Designing a minibinder for a Shewanella PepSY domain-containing protein

How can a helical binder cover a few hydrophobic side chains when charged ones lie all around them? This site on a PepSY domain-containing protein from Shewanella poses that problem. Its strands mix leucine and isoleucine with lysine and arginine, beside a loop bearing aspartate and serine.

Target sequence: MHAGPFAKPERTTQGQEAKLKVRSGDEAARLVKQAYGGKVLRVQSVKVNGNPGYRVKLLQDSGRIVYVSVDARSGRLQAN

Starting binder, 77 residues: SLLARLEIIFKYLAGKLKKAKSPKEARDILKQMNKILKKYPSPEIRKLAVSTIVPALEGEKNKDEILEIMSEVWNSQ

Structure prediction before any mutation:
């Protein structure tokens, strides 16, 4: 349903996602793999610094498991 | 070659790891593999070991737990 510029129902979840630099778990996984290499094992939607975000479980070539937080609003990655 | 010999050994140990009946058994097998990784401290050999374990554990209900133990054993100080 296409709503005009004043329709409030479409500014709920979709409006918040349109303001996000990272818009899906798949995109978060790609960014994490680009930044850290390895294999993405799992992506979970979580809050990061109060923003929508993702916690990405990554298996590095070394066998180390790291968790990378992705702040969906800012696009920032932070390895834990 | 060394890589070919190590691949055979890692596949054997990965097979045992798939059949492990407890976290302690899985840890002991991963410690055996870690002794080899310490003897040959090469990123290529480490990647080979990881690449034998991941396919061996596909479909196993304990895959996630085993991979966490691997990360701890192989990468702790």
């Amino acid at each position: 349903m296409h709503a005009g510029p004043f329709a409030k129902p479409e500014r709920t979840t979709q409006g918040q996602e349109a303001k996000l630099k990272v818009r899906s778990g798949d995109e978060a996984a790609r960014l994490v793999k680009q930044a850290y290499g390895g294999k993405v094992l799992r992506v979970q939607s979580v809050k990061v610094n109060g923003n929508p975000g993702y916690r990405v479980k990554l298996l590095q070539d070394s066998g180390r498991i790291v968790y990378v937080s992705v702040d969906a609003r800012s696009g920032r990655l932070q390895a834990n | 070659s060394l890589l070919a010999r190590l691949e055979i050994i890692f596949k054997y140990l990965a097979g045992k790891l798939k059949k492990a009946k407890s976290p302690k058994e899985a840890r002991d097998i991963l410690k055996q593999m870690n002794k080899i990784l310490k003897k040959y401290p090469s990123p290529e050999i480490r990647k080979l070991a990881v690449s034998t374990i991941v396919p061996a554990l596909e479909g196993e209900k304990n895959k996630d737990e085993i991979l966490e133990i691997m990360s701890e054993v192989w990468n702790s100080q």

The binder meets the site through helices 3 and 4. Residues belong to the binder unless marked as the target's. Each variant is made from, and compared with, the best design so far, called the reference. Every structure and verdict here reflects a computed view of the interface, not a laboratory measurement.

1. Problem: Does E68L favor or disfavor complex formation? Solution: It is predicted to disfavor it, so the starting design remains the reference. On helix 4, E68 forms a salt bridge with target K57, hydrogen-bonds to target Y67 and rests against target I65. Leucine only grazes that isoleucine, apparently too little return for the lost polar contacts.

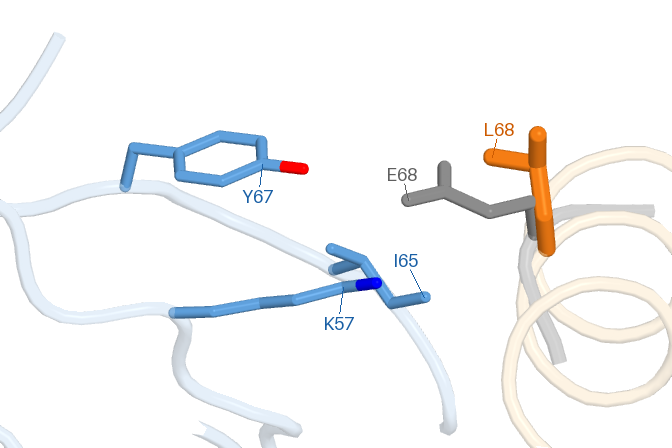
E68L is shown with the old side chain in gray, the new one in orange, and target K57, I65 and Y67 in blue. These views use one predicted model apiece and draw its polar contacts as dashes; the description keeps to bonds found in a majority of the models.

2. Problem: What happens to binding with V50Q? Solution: Predicted binding gets far weaker, and valine stays. V50, on helix 3, sits against target L59, whereas the variant cannot be placed on the target with confidence. A longer, polar side chain probably suits this hydrophobic contact poorly.

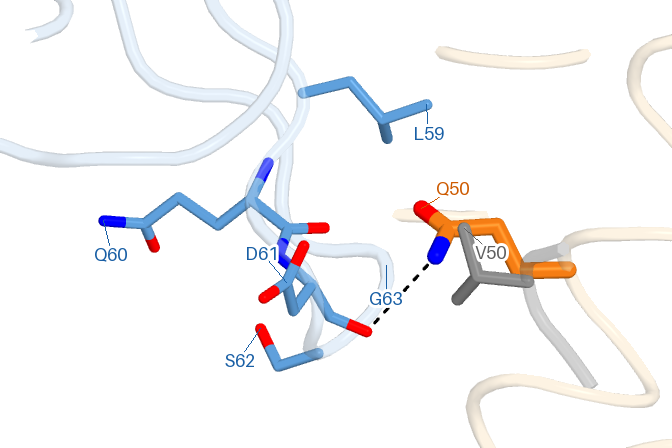
V50Q is shown with target residues L59 through G63.

3. Problem: What do L48N and D64I together do to affinity? Solution: They raise predicted affinity, and this variant becomes the reference. Position 48, on helix 3, has no consistent target contact before or after. On helix 4, position 64 trades a salt bridge with target R42 for glancing contact with target L41 and K57, while E68 loses its hydrogen bond to target Y67. These contacts do not explain the gain, and neither replacement can be credited alone.

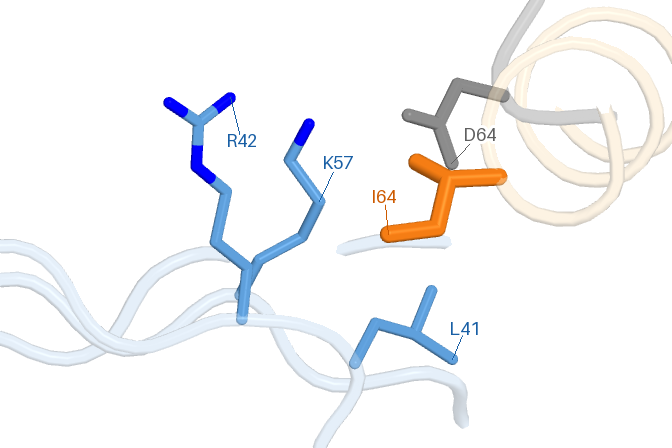
D64I is shown with target L41, R42 and K57.

4. Problem: Should P55E be avoided? Solution: No, it boosts modelled binding and is carried forward. Neither residue makes lasting contact with the target, but V50 now also meets target G63. Proline lacks the backbone amide hydrogen that helices use, so replacing it may steady helix 3 and seat it better.

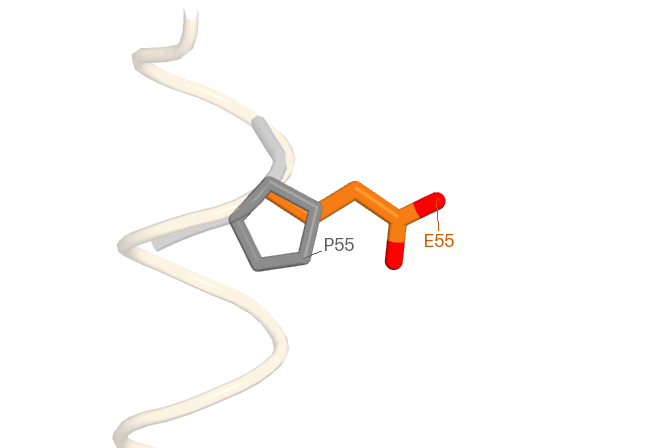
P55E is shown with no target residue near enough to draw.

5. Problem: True or false: the variant with K47R and S71F binds less tightly than the reference. Solution: True, far less tightly in the prediction, so both are dropped. K47 on helix 3 pairs with target D61, while S71 on helix 4 lies against target R64 and I65 and hydrogen-bonds to the latter's backbone. The variant has no reliable binding arrangement. Phenylalanine may crowd the strand, though arginine could share the blame.

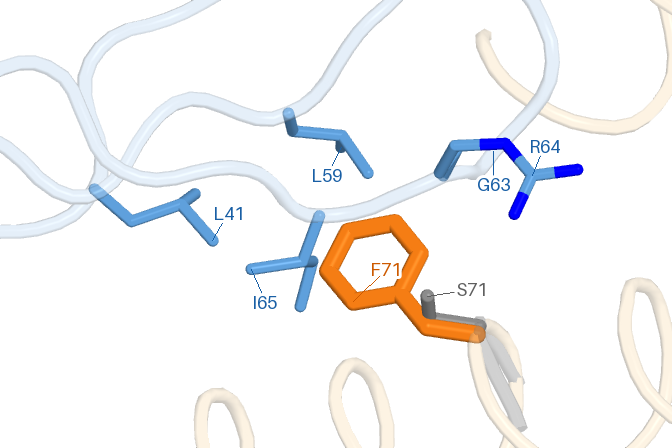
S71F is laid onto the earlier design's pose, with target L41, L59, G63, R64 and I65.

6. Problem: Does R46Y reduce binding? Solution: No, predicted binding roughly holds, and the reference is unchanged. On helix 3, tyrosine keeps arginine's contact with target S62 but not the hydrogen bond to its backbone, suggesting that bond is dispensable. Elsewhere, M70 gains contact with target L59 as V50 loses target G63.

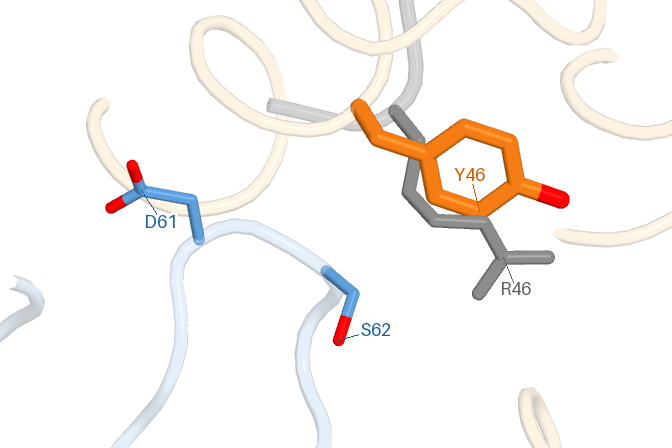
R46Y is shown with target D61 and S62.

7. Problem: Is complex formation favored or disfavored by V50F with V54P? Solution: Strongly disfavored, as computed, and neither is kept. In the reference, V50 covers target L59 and G63, and V54 leans on target K39. No trustworthy complex emerges for the variant. The ring may be too bulky, the proline may distort helix 3, or both.

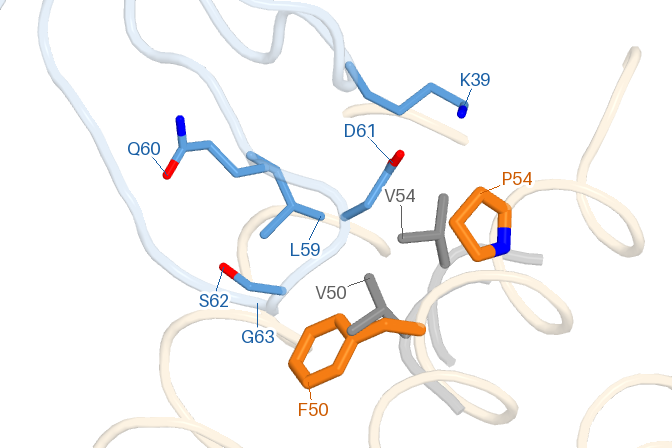
V50F and V54P are shown with target K39 and L59 through G63.

8. Problem: What happens to binding if we go with V50Y? Solution: It is predicted to weaken greatly, so the reference stands. Where valine nestles against target L59 and G63, tyrosine leaves the binder's placement uncertain. This replacement comes alone, which strengthens the inference that position 50 has no room for an aromatic ring.

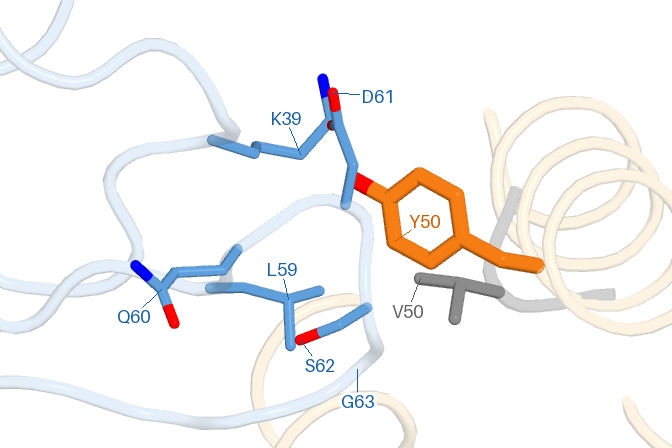
V50Y is shown with target K39 and L59 through G63.

9. Problem: What does I64E do to affinity? Solution: It leaves predicted affinity about where it is, and isoleucine stays. I64 only brushes target L41, R42 and K57. Glutamate forms salt bridges with the latter two, and M70 gains contact with target L59. Ion pairs may bring little net benefit here, because charged groups must shed water to form them.

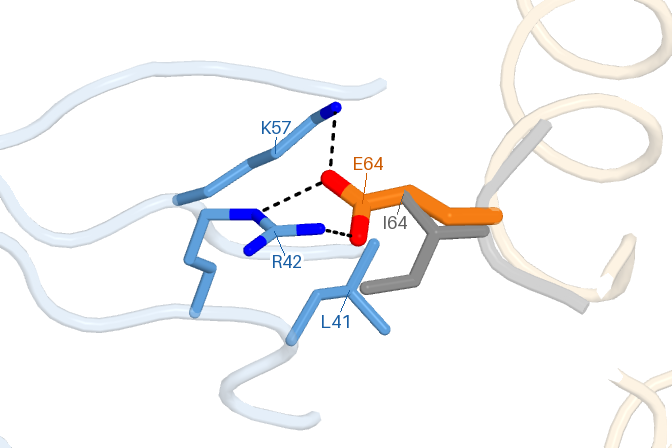
I64E is shown with target L41, R42 and K57.

10. Problem: Should the pair R46Q and N75D be avoided? Solution: Not necessarily; it is about neutral in the prediction, though not adopted. Glutamine preserves both the packing on target S62 and the hydrogen bond to its backbone. On helix 4, N75 bonds to the backbone of target G63 and lies against target R64, whereas aspartate merely skims that arginine. Asparagine's contacts may be worth little, or the replacements may offset each other.

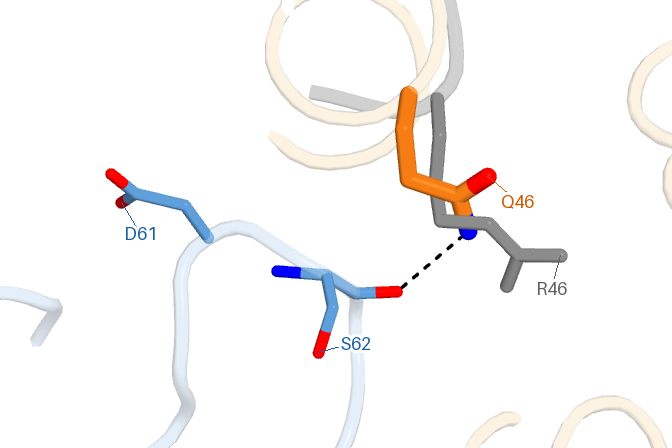
R46Q is shown with target D61 and S62.

11. Problem: True or false: V50T with I64D loosens binding. Solution: True, as modelled, and the variant is set aside. Threonine keeps valine's contacts and adds hydrogen bonds to the backbone of target D61 and G63, and aspartate regains the salt bridge with target R42. However, L67 on helix 4 loses contact with target L59. The added polar contacts may not repay that lost hydrophobic packing.

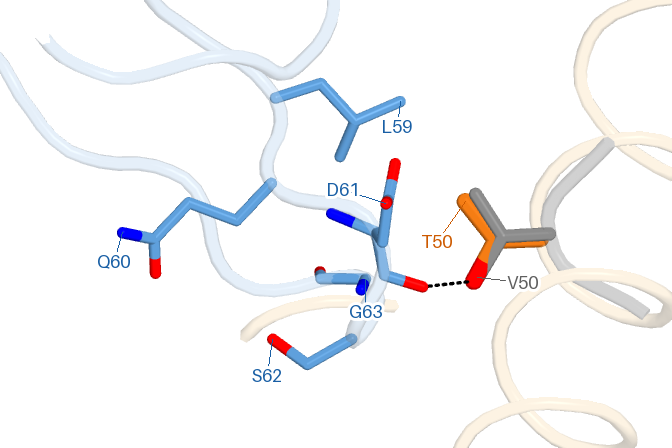
V50T is shown with target residues L59 through G63.

12. Problem: Do M33I and I64D reduce binding? Solution: Yes, they are predicted to, and neither is retained. Position 33, on helix 2, has no regular contact with the target in either form. Aspartate again pairs with target R42, and L67 again parts from target L59. The repetition casts suspicion on I64D, although M33I could act through the binder's fold.

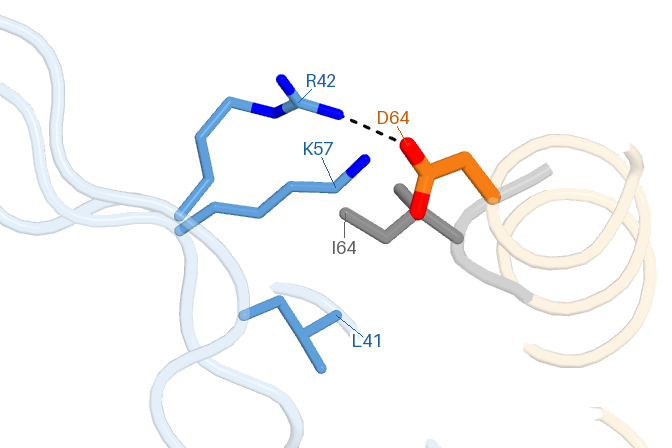
I64D is shown with target L41, R42 and K57.

13. Problem: Do K47H and V54E favor or disfavor the complex? Solution: They disfavor it in the prediction, so the reference stands. Histidine still touches target D61 but gives up the salt bridge, while glutamate keeps contact with target K39 and adds a salt bridge there. L67 also loses target L59. The new ion pair apparently cannot cover these losses.

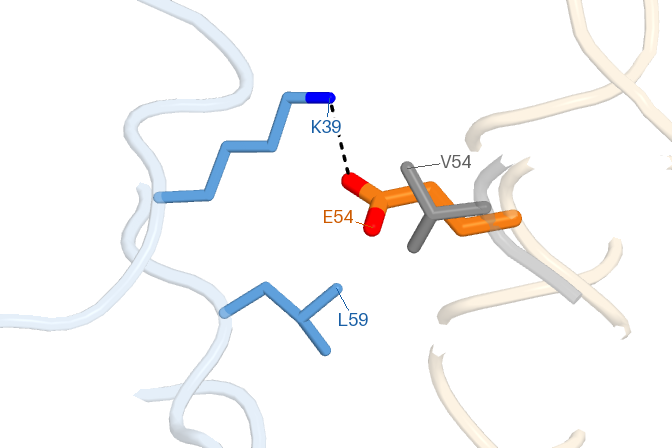
V54E is shown with target K39 and L59.

14. Problem: What happens to binding with R46H? Solution: Computed binding becomes much weaker, and arginine stays. Histidine scarcely reaches target D61 and S62, losing arginine's packing and hydrogen bond, and V50 comes away from target L59. Since tyrosine is tolerated without that bond, lost packing is the likelier cause.

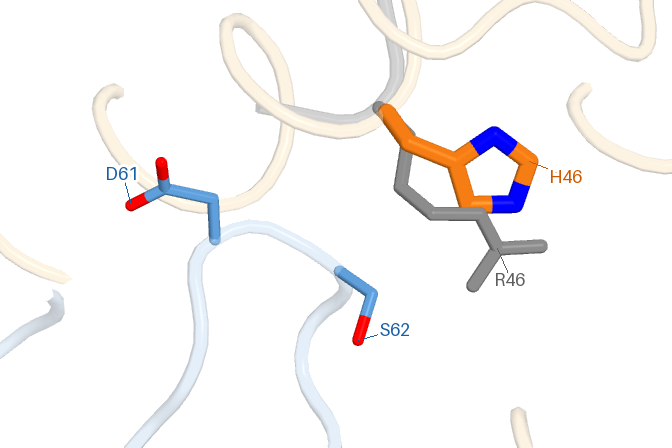
R46H is shown with target D61 and S62.

15. Problem: What does N75W do to affinity? Solution: It raises predicted affinity, giving a new reference. Tryptophan keeps the contact with target R64, spreads onto target S62, and hydrogen-bonds to that serine's backbone instead of target G63's. R46 gives up its own bond to the serine. The broad ring probably helps by covering more of the loop while still offering a hydrogen bond donor.

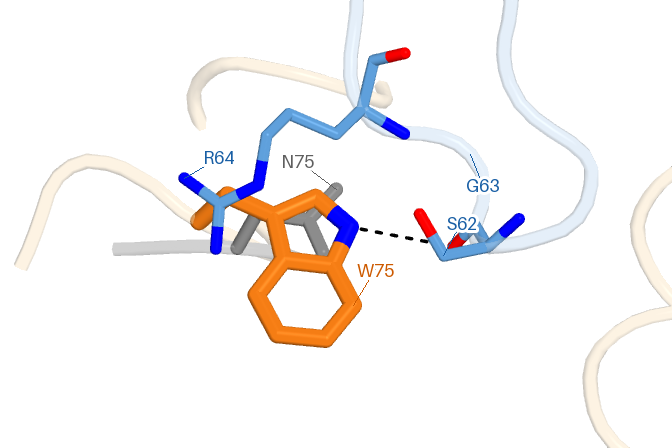
N75W is shown with target S62, G63 and R64.

16. Problem: Should R46M with E68P be avoided? Solution: Yes, predicted binding drops sharply, and both are discarded. In the reference, R46 rests on target S62, and E68 engages target K57 and I65. The variant finds no convincing position on the target. Proline removes a charge and probably disrupts helix 4, but methionine's share is unknown.

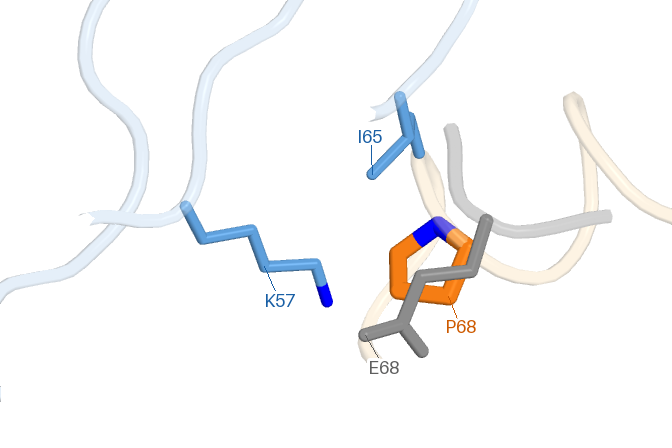
E68P is shown with target K57 and I65.

17. Problem: True or false: the variant with I64D and W75F binds less tightly than the reference. Solution: True, by prediction, so the reference is kept. I64 sits against target L41 in this reference, whereas aspartate only grazes target R42 and K57. Phenylalanine covers target S62, G63 and R64 but lacks tryptophan's hydrogen bond. R46 and E68 recover their bonds to target S62 and Y67, respectively, yet L67 again loses target L59. Either replacement could be responsible.

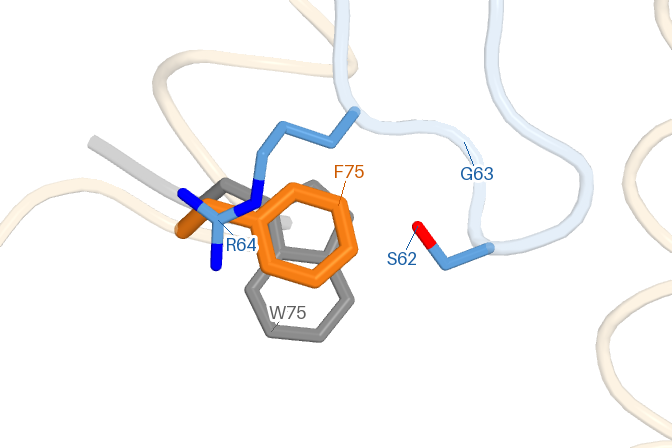
W75F is shown with target S62, G63 and R64.

The best design overall carries L48N, P55E, D64I and N75W. It is predicted to bind far better than the start, with a confidently modelled interface.

Final sequence: SLLARLEIIFKYLAGKLKKAKSPKEARDILKQMNKILKKYPSPEIRKNAVSTIVEALEGEKNKIEILEIMSEVWWSQ

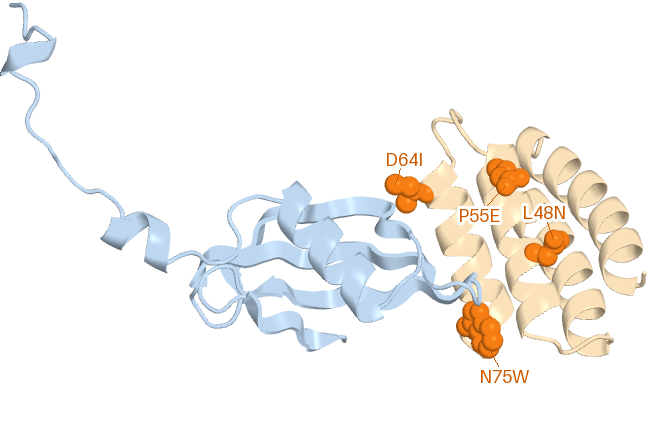
The final complex is shown with the target in pale blue, the binder in pale orange, and side chains that differ from the start as orange spheres.

What does this target want? On helix 3, the predictions favor compact, nonpolar V50 against target L59 and G63, and a side chain at 46 that packs against target S62, as arginine, tyrosine and glutamine do. The best design keeps K47 paired with target D61 and V54 on target K39, and glutamate is preferred to proline at 55.

On helix 4, they favor acidic E68 beside target K57 and a large, hydrogen-bonding W75 over target S62 and R64. The best design also retains small S71 at the backbone of target I65 and hydrophobic L67 on target L41 and L59. Position 64 accepts isoleucine or glutamate.

The predictions argue against glutamine or an aromatic ring at 50, histidine at 46 and leucine at 68. With less certainty, since these come only in pairs, they disfavor aspartate at 64, bulk at 71 and new prolines in either helix. Extra salt bridges do not reliably improve predicted binding, and every variant that loses a contact with target L59 fares worse.